User: What is the target, and where does the antibody sit on it?

Advisor: It is a universal stress family protein from Mycobacterium. The site is mainly a helical stretch, rich in acidic residues and alanines, together with a neighbouring strand.

User: The target sequence is: MSVVVGYLAGRVGPSALQLAVRMARTLNTSLRVATIVPKPWLPGSLTQPDYEQWADELAADSAAEAQRYLRKVSDGVEVSYLHHEHRSVSGGLIEVVEEAHAEMLVLGSFPSGRRARVLIGSTADWLLHSSPVPVAISLASTTPTPAG

The starting antibody Fv is: VH: EVQLQESGPSLVKPSQTLSLTCSVTGDSVTRDDWSWIRKFPGNKLEYMGYITYSGGTTYHPSLKSRISITRDTSKNQYYLQLNSVTTEDTATYYCASGNLSVWGAGTTVTVSS VL: DIVLTQSPATLSVTPGDSVSLSCRASQSIDTRLHWYQQKSHESPRLLIKYSLLLESGIPSRFSGSGSGTDFTLSINSVETEDFGMYFCQQSQQTIYTFGGGTKLEIK

Backbone model:
Amino acid sequence: MSVVVGYLAGRVGPSALQLAVRMARTLNTSLRVATIVPKPWLPGSLTQPDYEQWADELAADSAAEAQRYLRKVSDGVEVSYLHHEHRSVSGGLIEVVEEAHAEMLVLGSFPSGRRARVLIGSTADWLLHSSPVPVAISLASTTPTPAG
Amino acid sequence: EVQLQESGPSLVKPSQTLSLTCSVTGDSVTRDDWSWIRKFPGNKLEYMGYITYSGGTTYHPSLKSRISITRDTSKNQYYLQLNSVTTEDTATYYCASGNLSVWGAGTTVTVSS
Amino acid sequence: DIVLTQSPATLSVTPGDSVSLSCRASQSIDTRLHWYQQKSHESPRLLIKYSLLLESGIPSRFSGSGSGTDFTLSINSVETEDFGMYFCQQSQQTIYTFGGGTKLEIK
């Protein structure tokens, strides 16, 4: 059993990782940091080796960034990093949750527009209705201060 | 599911040319890069080189004068040719995908008189 | 060429122990370091790519860390199927190189 958190460098803030670590610690289970990489829908100019390299580098960058944040706060929690290629973020996260037999899915949120409030995106809204496990959402400030 | 299988002789005499075939199933040889790797007695692995999806090749500098990697897109195969072999070329030879995520079963080649 | 030095050469453990295997690069390779397992009479199996990323189908007791020149493969609670050879490989250069391997064996 594990907690899964979706993470993508530059798109998801560190507060999602912090919440995920707390949930994994509370549930006495491991944490899986999953990056969902867009899967090409149609044949195009991007070849298989070029796509694979791009996907791996995006996932590697995301995992390295997540590890830098988690190194300071993940004591006593086993953390693994993975990526999954999928046409949709929500579909990819559900597949990861099912394969891992996860207990919980953790998401971050993005600030929306000019409002002070953070809005739940269509991906998070869809997951709240479709997830086979409890979903926790970290709401972050619109003015993040880098942790290190 | 991509699968790779090596085939070729298990015994080659010194100074001859070693020729191996890798048969690719589950994907087209034109859709990825493809590698040859060998493992010497004593568990040392050496990356020999690769052929790209477009047919370009790159080789290990120590082998450059005697190695050739080619492909036949109609048979969905790619090939290793190593000229002027010596007993030091005795190894298990593997074909693999370009990112080394999928490997063949390997074929052991002994170079002996 | 980038030289990868693995240590220890042999690691003897009892199932249930947790272990760490080291790979050191002769120059910085960022995170372009990959880990493979090879059991007797089998081909190598990719475990970890880009230092951290667990390959699909690999148990989560395997994990990786490190960047630059110092890299670690960790196995939490070794199982009997984990015994065998472990290799690191760099992809910073066009021609890849492998470490000399660590043999994980039963005590």
């Amino acid at each position: 059993m594990s907690v899964v958190v979706g993470y993508l460098a530059g798109r998801v803030g560190p507060s999602a990782l912090q919440l995920a670590v707390r949930m994994a610690r509370t549930l006495n289970t491991s944490l899986r940091v999953a990056t969902i990489v867009p899967k090409p829908w149609l044949p195009g100019s991007l070849t298989q080796p070029d796509y694979e390299q791009w996907a791996d580098e995006l996932a590697a960058d995301s995992a390295a960034e997540a590890q830098r944040y988690l190194r300071k706060v993940s004591d006593g929690v086993e953390v693994s990093y993975l990526h999954h290629e999928h046409r949709s973020v929500s579909g990819g996260l559900i597949e990861v949750v099912e394969e891992a037999h996860a207990e919980m899915l953790v998401l971050g949120s993005f600030p929306s527009g000019r409002r002070a409030r953070v809005l739940i995106g269509s991906t998070a809204d869809w997951l709240l209705h479709s997830s086979p496990v409890p979903v926790a959402i970290s709401l972050a400030s619109t003015t993040p201060t880098p942790a290190g | 599911e991509v699968q790779l299988q090596e085939s070729g002789p298990s015994l080659v005499k010194p100074s001859q040319t070693l020729s191996l075939t890798c048969s690719v199933t589950g994907d087209s040889v034109t859709r990825d890069d493809w590698s040859w790797i060998r493992k010497f007695p004593g568990n040392k692995l050496e990356y020999m080189g690769y052929i790209t999806y477009s047919g370009g090749t790159t080789y290990h500098p120590s082998l450059k004068s005697r190695i050739s990697i080619t492909r036949d897109t109609s048979k969905n195969q790619y090939y290793l040719q190593l000229n002027s072999v010596t007993t030091e070329d005795t190894a298990t030879y593997y074909c693999a995908s370009g990112n080394l995520s999928v490997w063949g079963a390997g074929t052991t080649v002994t170079v002996s008189s | 060429d980038i030289v990868l030095t693995q240590s220890p050469a042999t690691l003897s453990v009892t199932p249930g122990d947790s272990v760490s295997l080291s790979c050191r690069a002769s120059q910085s390779i960022d995170t372009r370091l990959h880990w493979y397992q090879q059991k007797s009479h089998e081909s190598p199996r990719l475990l970890i790519k880009y230092s951290l990323l667990l390959e699909s189908g690999i148990p989560s007791r395997f994990s990786g860390s490190g960047s630059g020149t110092d890299f670690t493969l960790s196995i939490n609670s070794v199982e009997t199927e984990d015994f065998g050879m472990y290799f690191c490989q760099q992809s910073q250069q066009t021609i890849y190189t492998f470490g000399g391997g660590t043999k994980l064996e039963i005590k």

How are swaps judged?

Advisor: Both the structures and the verdicts on binding are computed, not measured. Each design is compared with the baseline, the best so far. Numbering is sequential along each chain, and antibody residues are labelled heavy or light.

User: Is affinity lost or gained with phenylalanine in place of light Tyr50 and valine in place of light Leu54?

Advisor: It is predicted to be lost, so the baseline stays. Light Tyr50 rests against target Asp56, Glu57 and Ala60, while light Leu54 makes a backbone-to-backbone hydrogen bond with target Tyr81. The variant cannot be placed reliably. Losing a hydroxyl beside acidic residues could hurt, as could branching close to that bonded backbone.

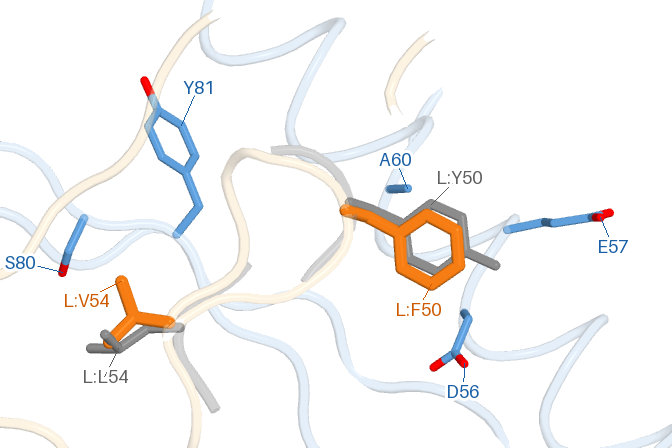
Phenylalanine at light 50 and valine at light 54 near target Asp56, Glu57 and Tyr81, with old side chains gray, new ones orange and target residues blue. In every panel, a dashed line is a polar contact in that particular model; the text follows the consensus of the predictions, so the two can differ.

User: True or false: lysine in place of light Leu53, with glutamate in place of light Ser56, would cost binding.

Advisor: True, a large loss is predicted, with no dependable pose. Light Leu53 nestles among target Ala59, Ala60, Tyr81 and Leu82, a nonpolar patch that probably suits a charge poorly. Light Ser56 only grazes target Glu99, which might repel a glutamate.

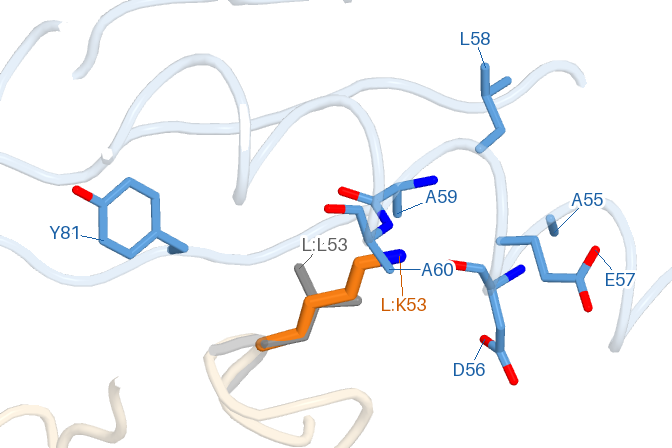
Lysine at light 53, overlaid on the earlier pose, near target Ala59, Ala60 and Tyr81.

User: Gain, loss or no change from glutamate in place of light Arg32, isoleucine in place of light Leu52 and threonine in place of light Leu53?

Advisor: A large predicted loss, and the placement is uncertain. Light Leu52 lies against target Ala63, Ala64, Gln67 and Tyr81, so reshaping it alongside light Leu53 may spoil the nonpolar fit. Light Arg32 brushes target Glu57, where glutamate would bring like charges together.

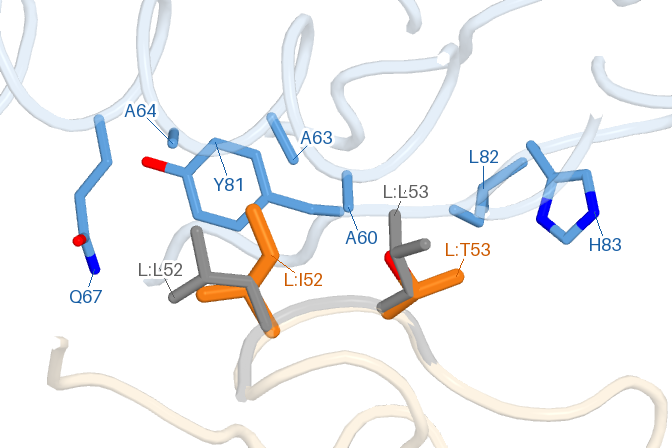
Isoleucine at light 52 and threonine at light 53, overlaid on the earlier pose, near target Ala63, Ala64 and Tyr81.

User: Does affinity fall or rise with tryptophan in place of heavy Tyr53, phenylalanine in place of light Tyr50 and proline in place of light Leu52?

Advisor: It is predicted to fall steeply, and no trustworthy pose emerges. Heavy Tyr53 leans on target Pro49, and both light residues lie along the helix. Proline may distort the light CDR2 loop, though any of the three could be responsible.

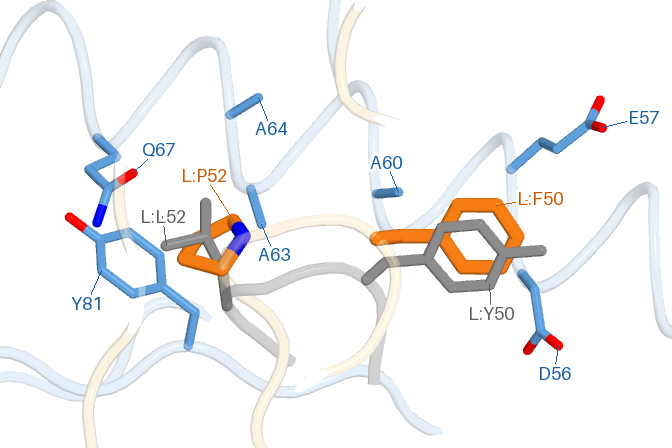
Proline at light 52 and phenylalanine at light 50 near target Asp56, Ala60 and Ala64.

User: True or false: binding would suffer from asparagine in place of heavy Asp32, alanine in place of heavy Asp33 and arginine in place of light Lys49.

Advisor: True, and badly, by the prediction. Heavy Asp32 sits near the like charge of target Glu52, heavy Asp33 touches target Pro49, and light Lys49, a framework residue, forms a salt bridge with target Asp56. Arginine keeps the charge but is bulkier, and alanine offers less surface. With the pose unresolved, the cause stays open.

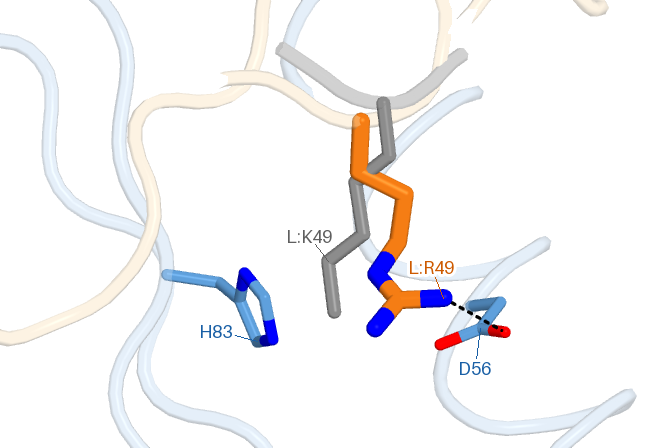
Arginine at light 49 near target Asp56 and His83.

User: Gain, loss or no change from isoleucine in place of heavy Asp33 and lysine in place of light Leu52?

Advisor: A large computed loss, without a reliable pose. Lysine puts a charge where leucine covers target Ala63 and Ala64, and isoleucine removes a polar group beside target Pro49. Either may disturb the fit.

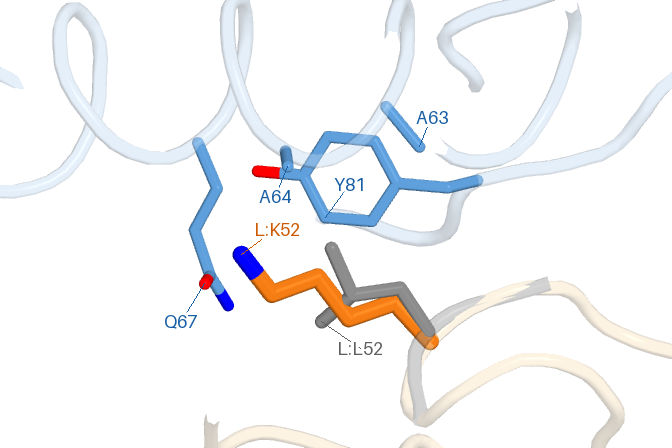
Lysine at light 52, overlaid on the earlier pose, near target Ala63, Ala64 and Tyr81.

User: Does leucine in place of light Thr31 lose or gain affinity?

Advisor: It gains predicted affinity and becomes the baseline. In light CDR1, threonine makes no lasting contact, whereas leucine reaches target Ala60 and Ala64. Their small methyl groups leave room for a longer nonpolar side chain, which likely explains the gain. Elsewhere, light Asn76 gains a hydrogen bond to target Glu78, and light Leu52 loses touch with target Gln67.

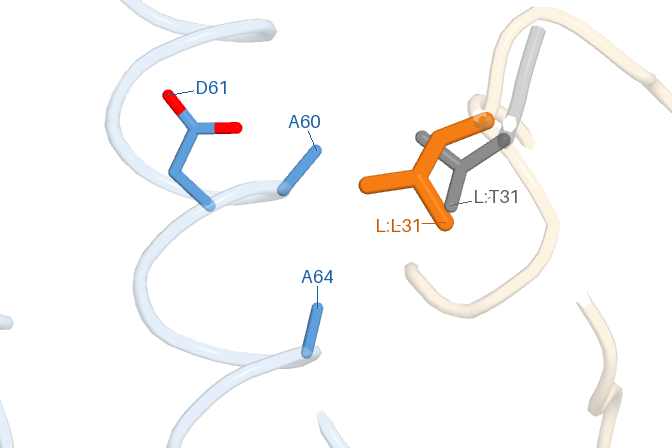
Leucine at light 31 near target Ala60, Asp61 and Ala64.

User: True or false: asparagine in place of heavy Asp32, with lysine in place of light Arg32, would weaken binding.

Advisor: False, binding is predicted to improve, and both swaps join the baseline. Asparagine removes the negative charge near target Glu52 and just brushes target Pro49. Light Arg32 forms a salt bridge with target Glu57 in the outgoing baseline, while lysine only skims it. Eased repulsion may outweigh that loss, but neither swap is tested alone.

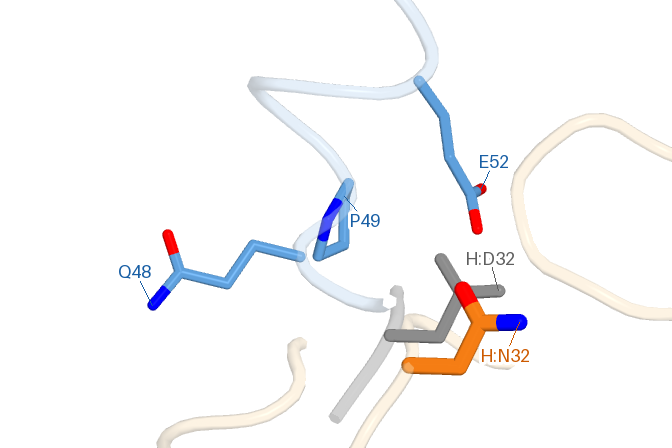
Asparagine at heavy 32 near target Gln48, Pro49 and Glu52.

User: Gain, loss or no change from threonine in place of light Leu31, valine in place of light Leu53 and threonine in place of light Ser56?

Advisor: A large predicted loss. Light positions 31 and 53 both let go of target Ala60. Valine keeps target Ala59 and Leu82 but trades Tyr81 for His83, which the threonine at light 56 also grazes. Despite new contacts elsewhere, light Lys49 and Tyr50 loosen against target Asp56 and Glu57. The shorter side chains seem to cover the helix less well.

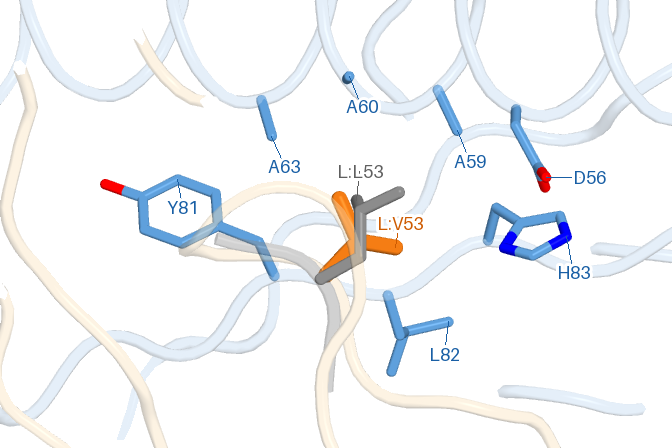
Valine at light 53 near target Ala59, Ala60, Leu82 and His83.

User: Is affinity lost or gained with serine in place of heavy Asp33 and threonine in place of light Lys49?

Advisor: Much is predicted to be lost, and the pose is uncertain. Threonine is short and neutral, so it cannot keep the salt bridge to target Asp56. Serine may also offer target Pro49 less to rest against.

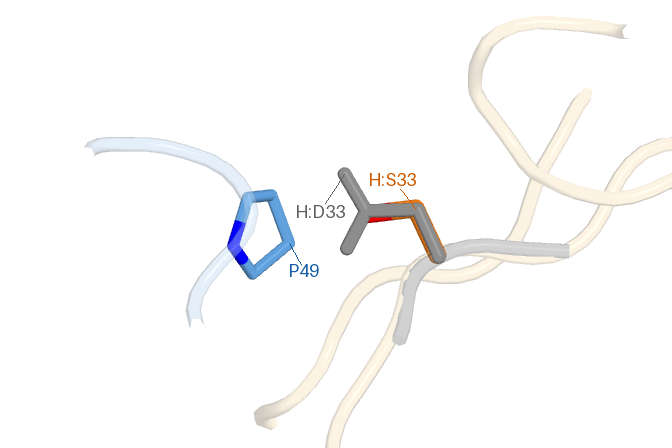
Serine at heavy 33, overlaid on the earlier pose, near target Pro49.

User: True or false: binding would drop with asparagine in place of heavy Arg31, tryptophan in place of light Leu31 and glutamate in place of light Lys49.

Advisor: True, a drop is predicted, and the antibody settles differently. Glutamate pairs with target Arg11 instead of Asp56. Tryptophan leaves target Ala60 for Gln53, Trp54 and Glu57, and asparagine moves from the edge of target Pro49 to Gly13 and Pro14, hydrogen bonding to Ser15. Charge reversal beside target Asp56 plausibly encourages the shift, and the new contacts apparently fail to compensate.

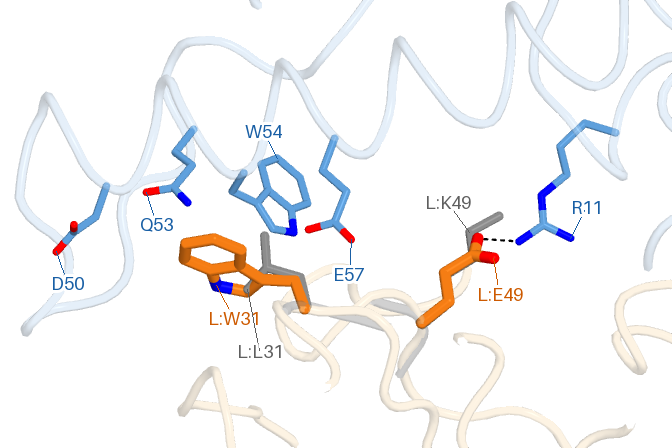
Tryptophan at light 31 and glutamate at light 49 near target Arg11, Trp54 and Glu57, with the old binder overlaid on the new pose.

User: Gain, loss or no change from asparagine in place of heavy Ser54 and proline in place of light Thr94?

Advisor: Essentially no predicted change, so the baseline stays. Neither position, in heavy CDR2 and light CDR3, keeps contact with the target before or after.

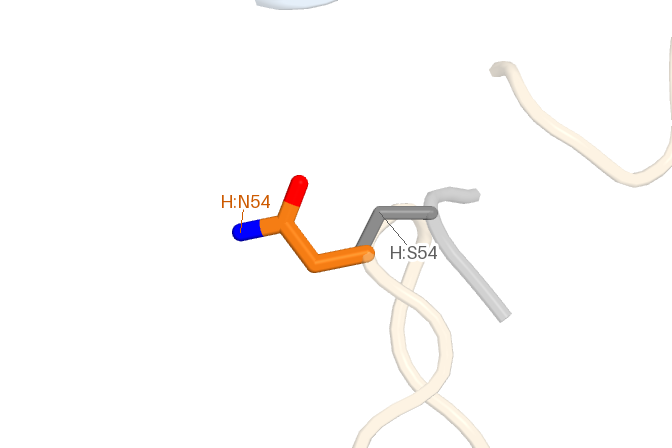
Asparagine at heavy 54, with no target residue close enough to draw.

User: Does affinity fall or rise with glutamate in place of light Leu31, histidine in place of light Leu52 and serine in place of light Leu54?

Advisor: It falls sharply in the prediction, with no convincing pose. Light Leu31 and Leu52 cover target Ala60, Ala63 and Ala64, whose methyl groups offer polar replacements little. Serine could in principle keep the backbone bond to target Tyr81, but might hold the loop differently.

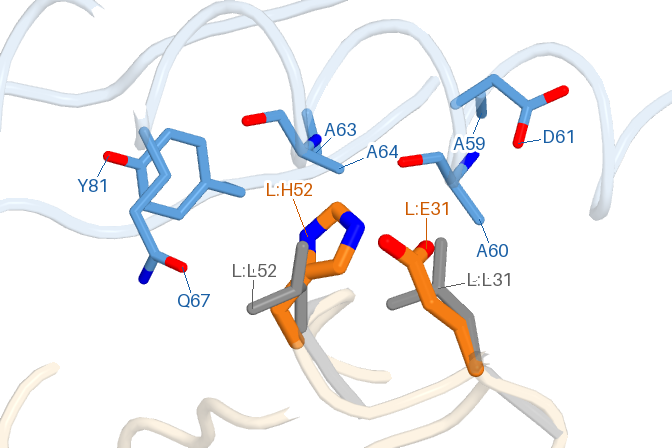
Histidine at light 52 and glutamate at light 31, overlaid on the earlier pose, near target Ala60, Asp61 and Ala64.

User: True or false: asparagines in place of heavy Arg31 and heavy Asp33, with serine in place of light Gln93, would cost binding.

Advisor: False, a gain is predicted, and all three enter the baseline. Heavy Asn33 rests on target Pro49 as aspartate does, heavy Asn31 skims target Gln48 as well as Pro49, and light 93 still has no regular contact. These contacts hardly explain the gain. Keeping aspartate's shape without its charge may suit this acidic region.

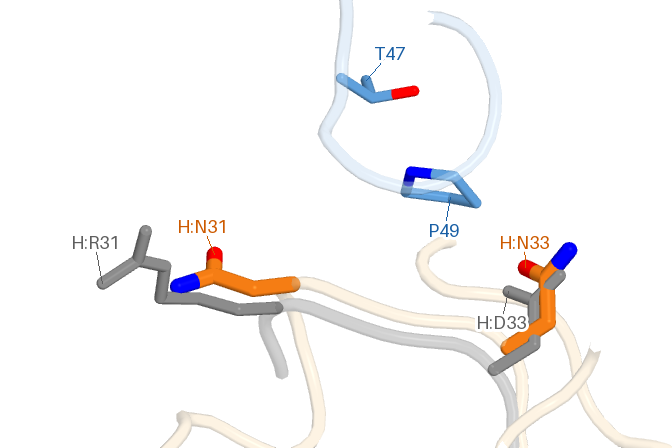
Asparagines at heavy 31 and 33 near target Thr47 and Pro49.

User: Gain, loss or no change from phenylalanine in place of light Leu53, isoleucine in place of light Leu54 and aspartate in place of light Ser56?

Advisor: A large predicted loss. Phenylalanine keeps leucine's partners and adds target Ala63 and His83, and heavy Tyr53 gains a hydrogen bond to target Asp50. But light 54 loses its backbone bond to target Tyr81, light 56 leaves target Glu99, and light Asn76 releases target Glu78. Light Leu52 slips from target Ala63 and Ala64 onto Tyr81. The larger ring may displace its neighbours, though its effect is not isolated.

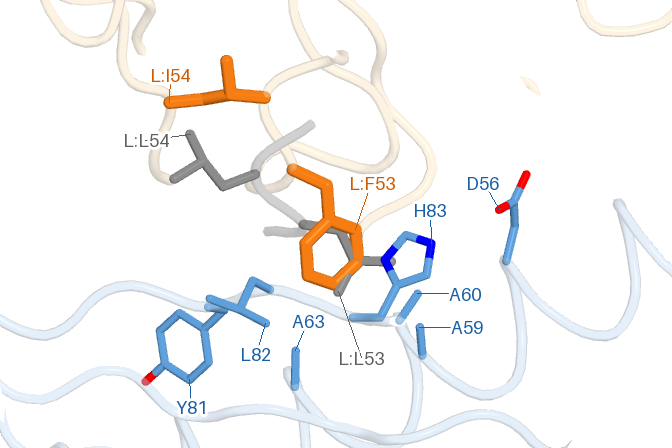
Phenylalanine at light 53 and isoleucine at light 54 near target Ala63, Tyr81 and His83.

User: Which design comes out best?

Advisor: The one with asparagines at heavy 31, 32 and 33, plus light Leu31, Lys32 and Ser93. It is predicted to bind far better than the start, with a confidently modelled interface.

Its sequence is: VH: EVQLQESGPSLVKPSQTLSLTCSVTGDSVTNNNWSWIRKFPGNKLEYMGYITYSGGTTYHPSLKSRISITRDTSKNQYYLQLNSVTTEDTATYYCASGNLSVWGAGTTVTVSS VL: DIVLTQSPATLSVTPGDSVSLSCRASQSIDLKLHWYQQKSHESPRLLIKYSLLLESGIPSRFSGSGSGTDFTLSINSVETEDFGMYFCQQSQSTIYTFGGGTKLEIK

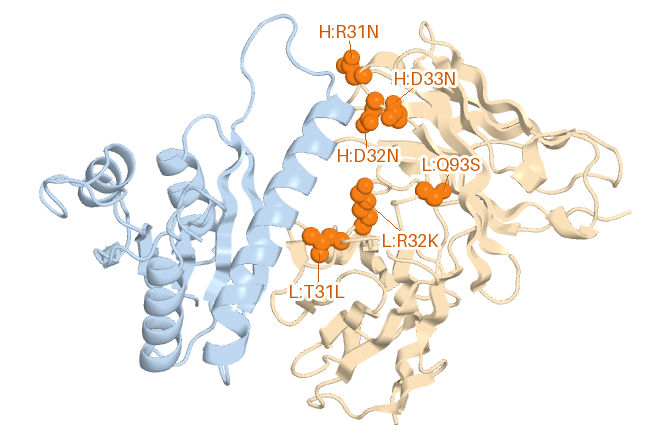
The final complex, with the target pale blue, the binder pale orange and side chains that differ from the start as orange spheres.

User: What does this target want from a binder?

Advisor: The predictions favor leucines at light 31, 52 and 53, covering the target's helical alanines and adjoining Tyr81 and Leu82. Only light Leu31 is supported by a lone swap. They also favor light Lys49 pairing with target Asp56, light Tyr50 against the helix, and light Leu54 holding its backbone bond to target Tyr81. Light Ser60 and Asn76 supply hydrogen bonds to target Glu78. Around target Pro49, heavy Tyr53 and neutral, polar asparagines in heavy CDR1 fare well.

They disfavor charges over the alanine patch, acids facing the target's acids, and reshaping light 49, 50 or 52 to 54. Even conservative swaps there appear only in designs predicted to bind worse, though always in combination.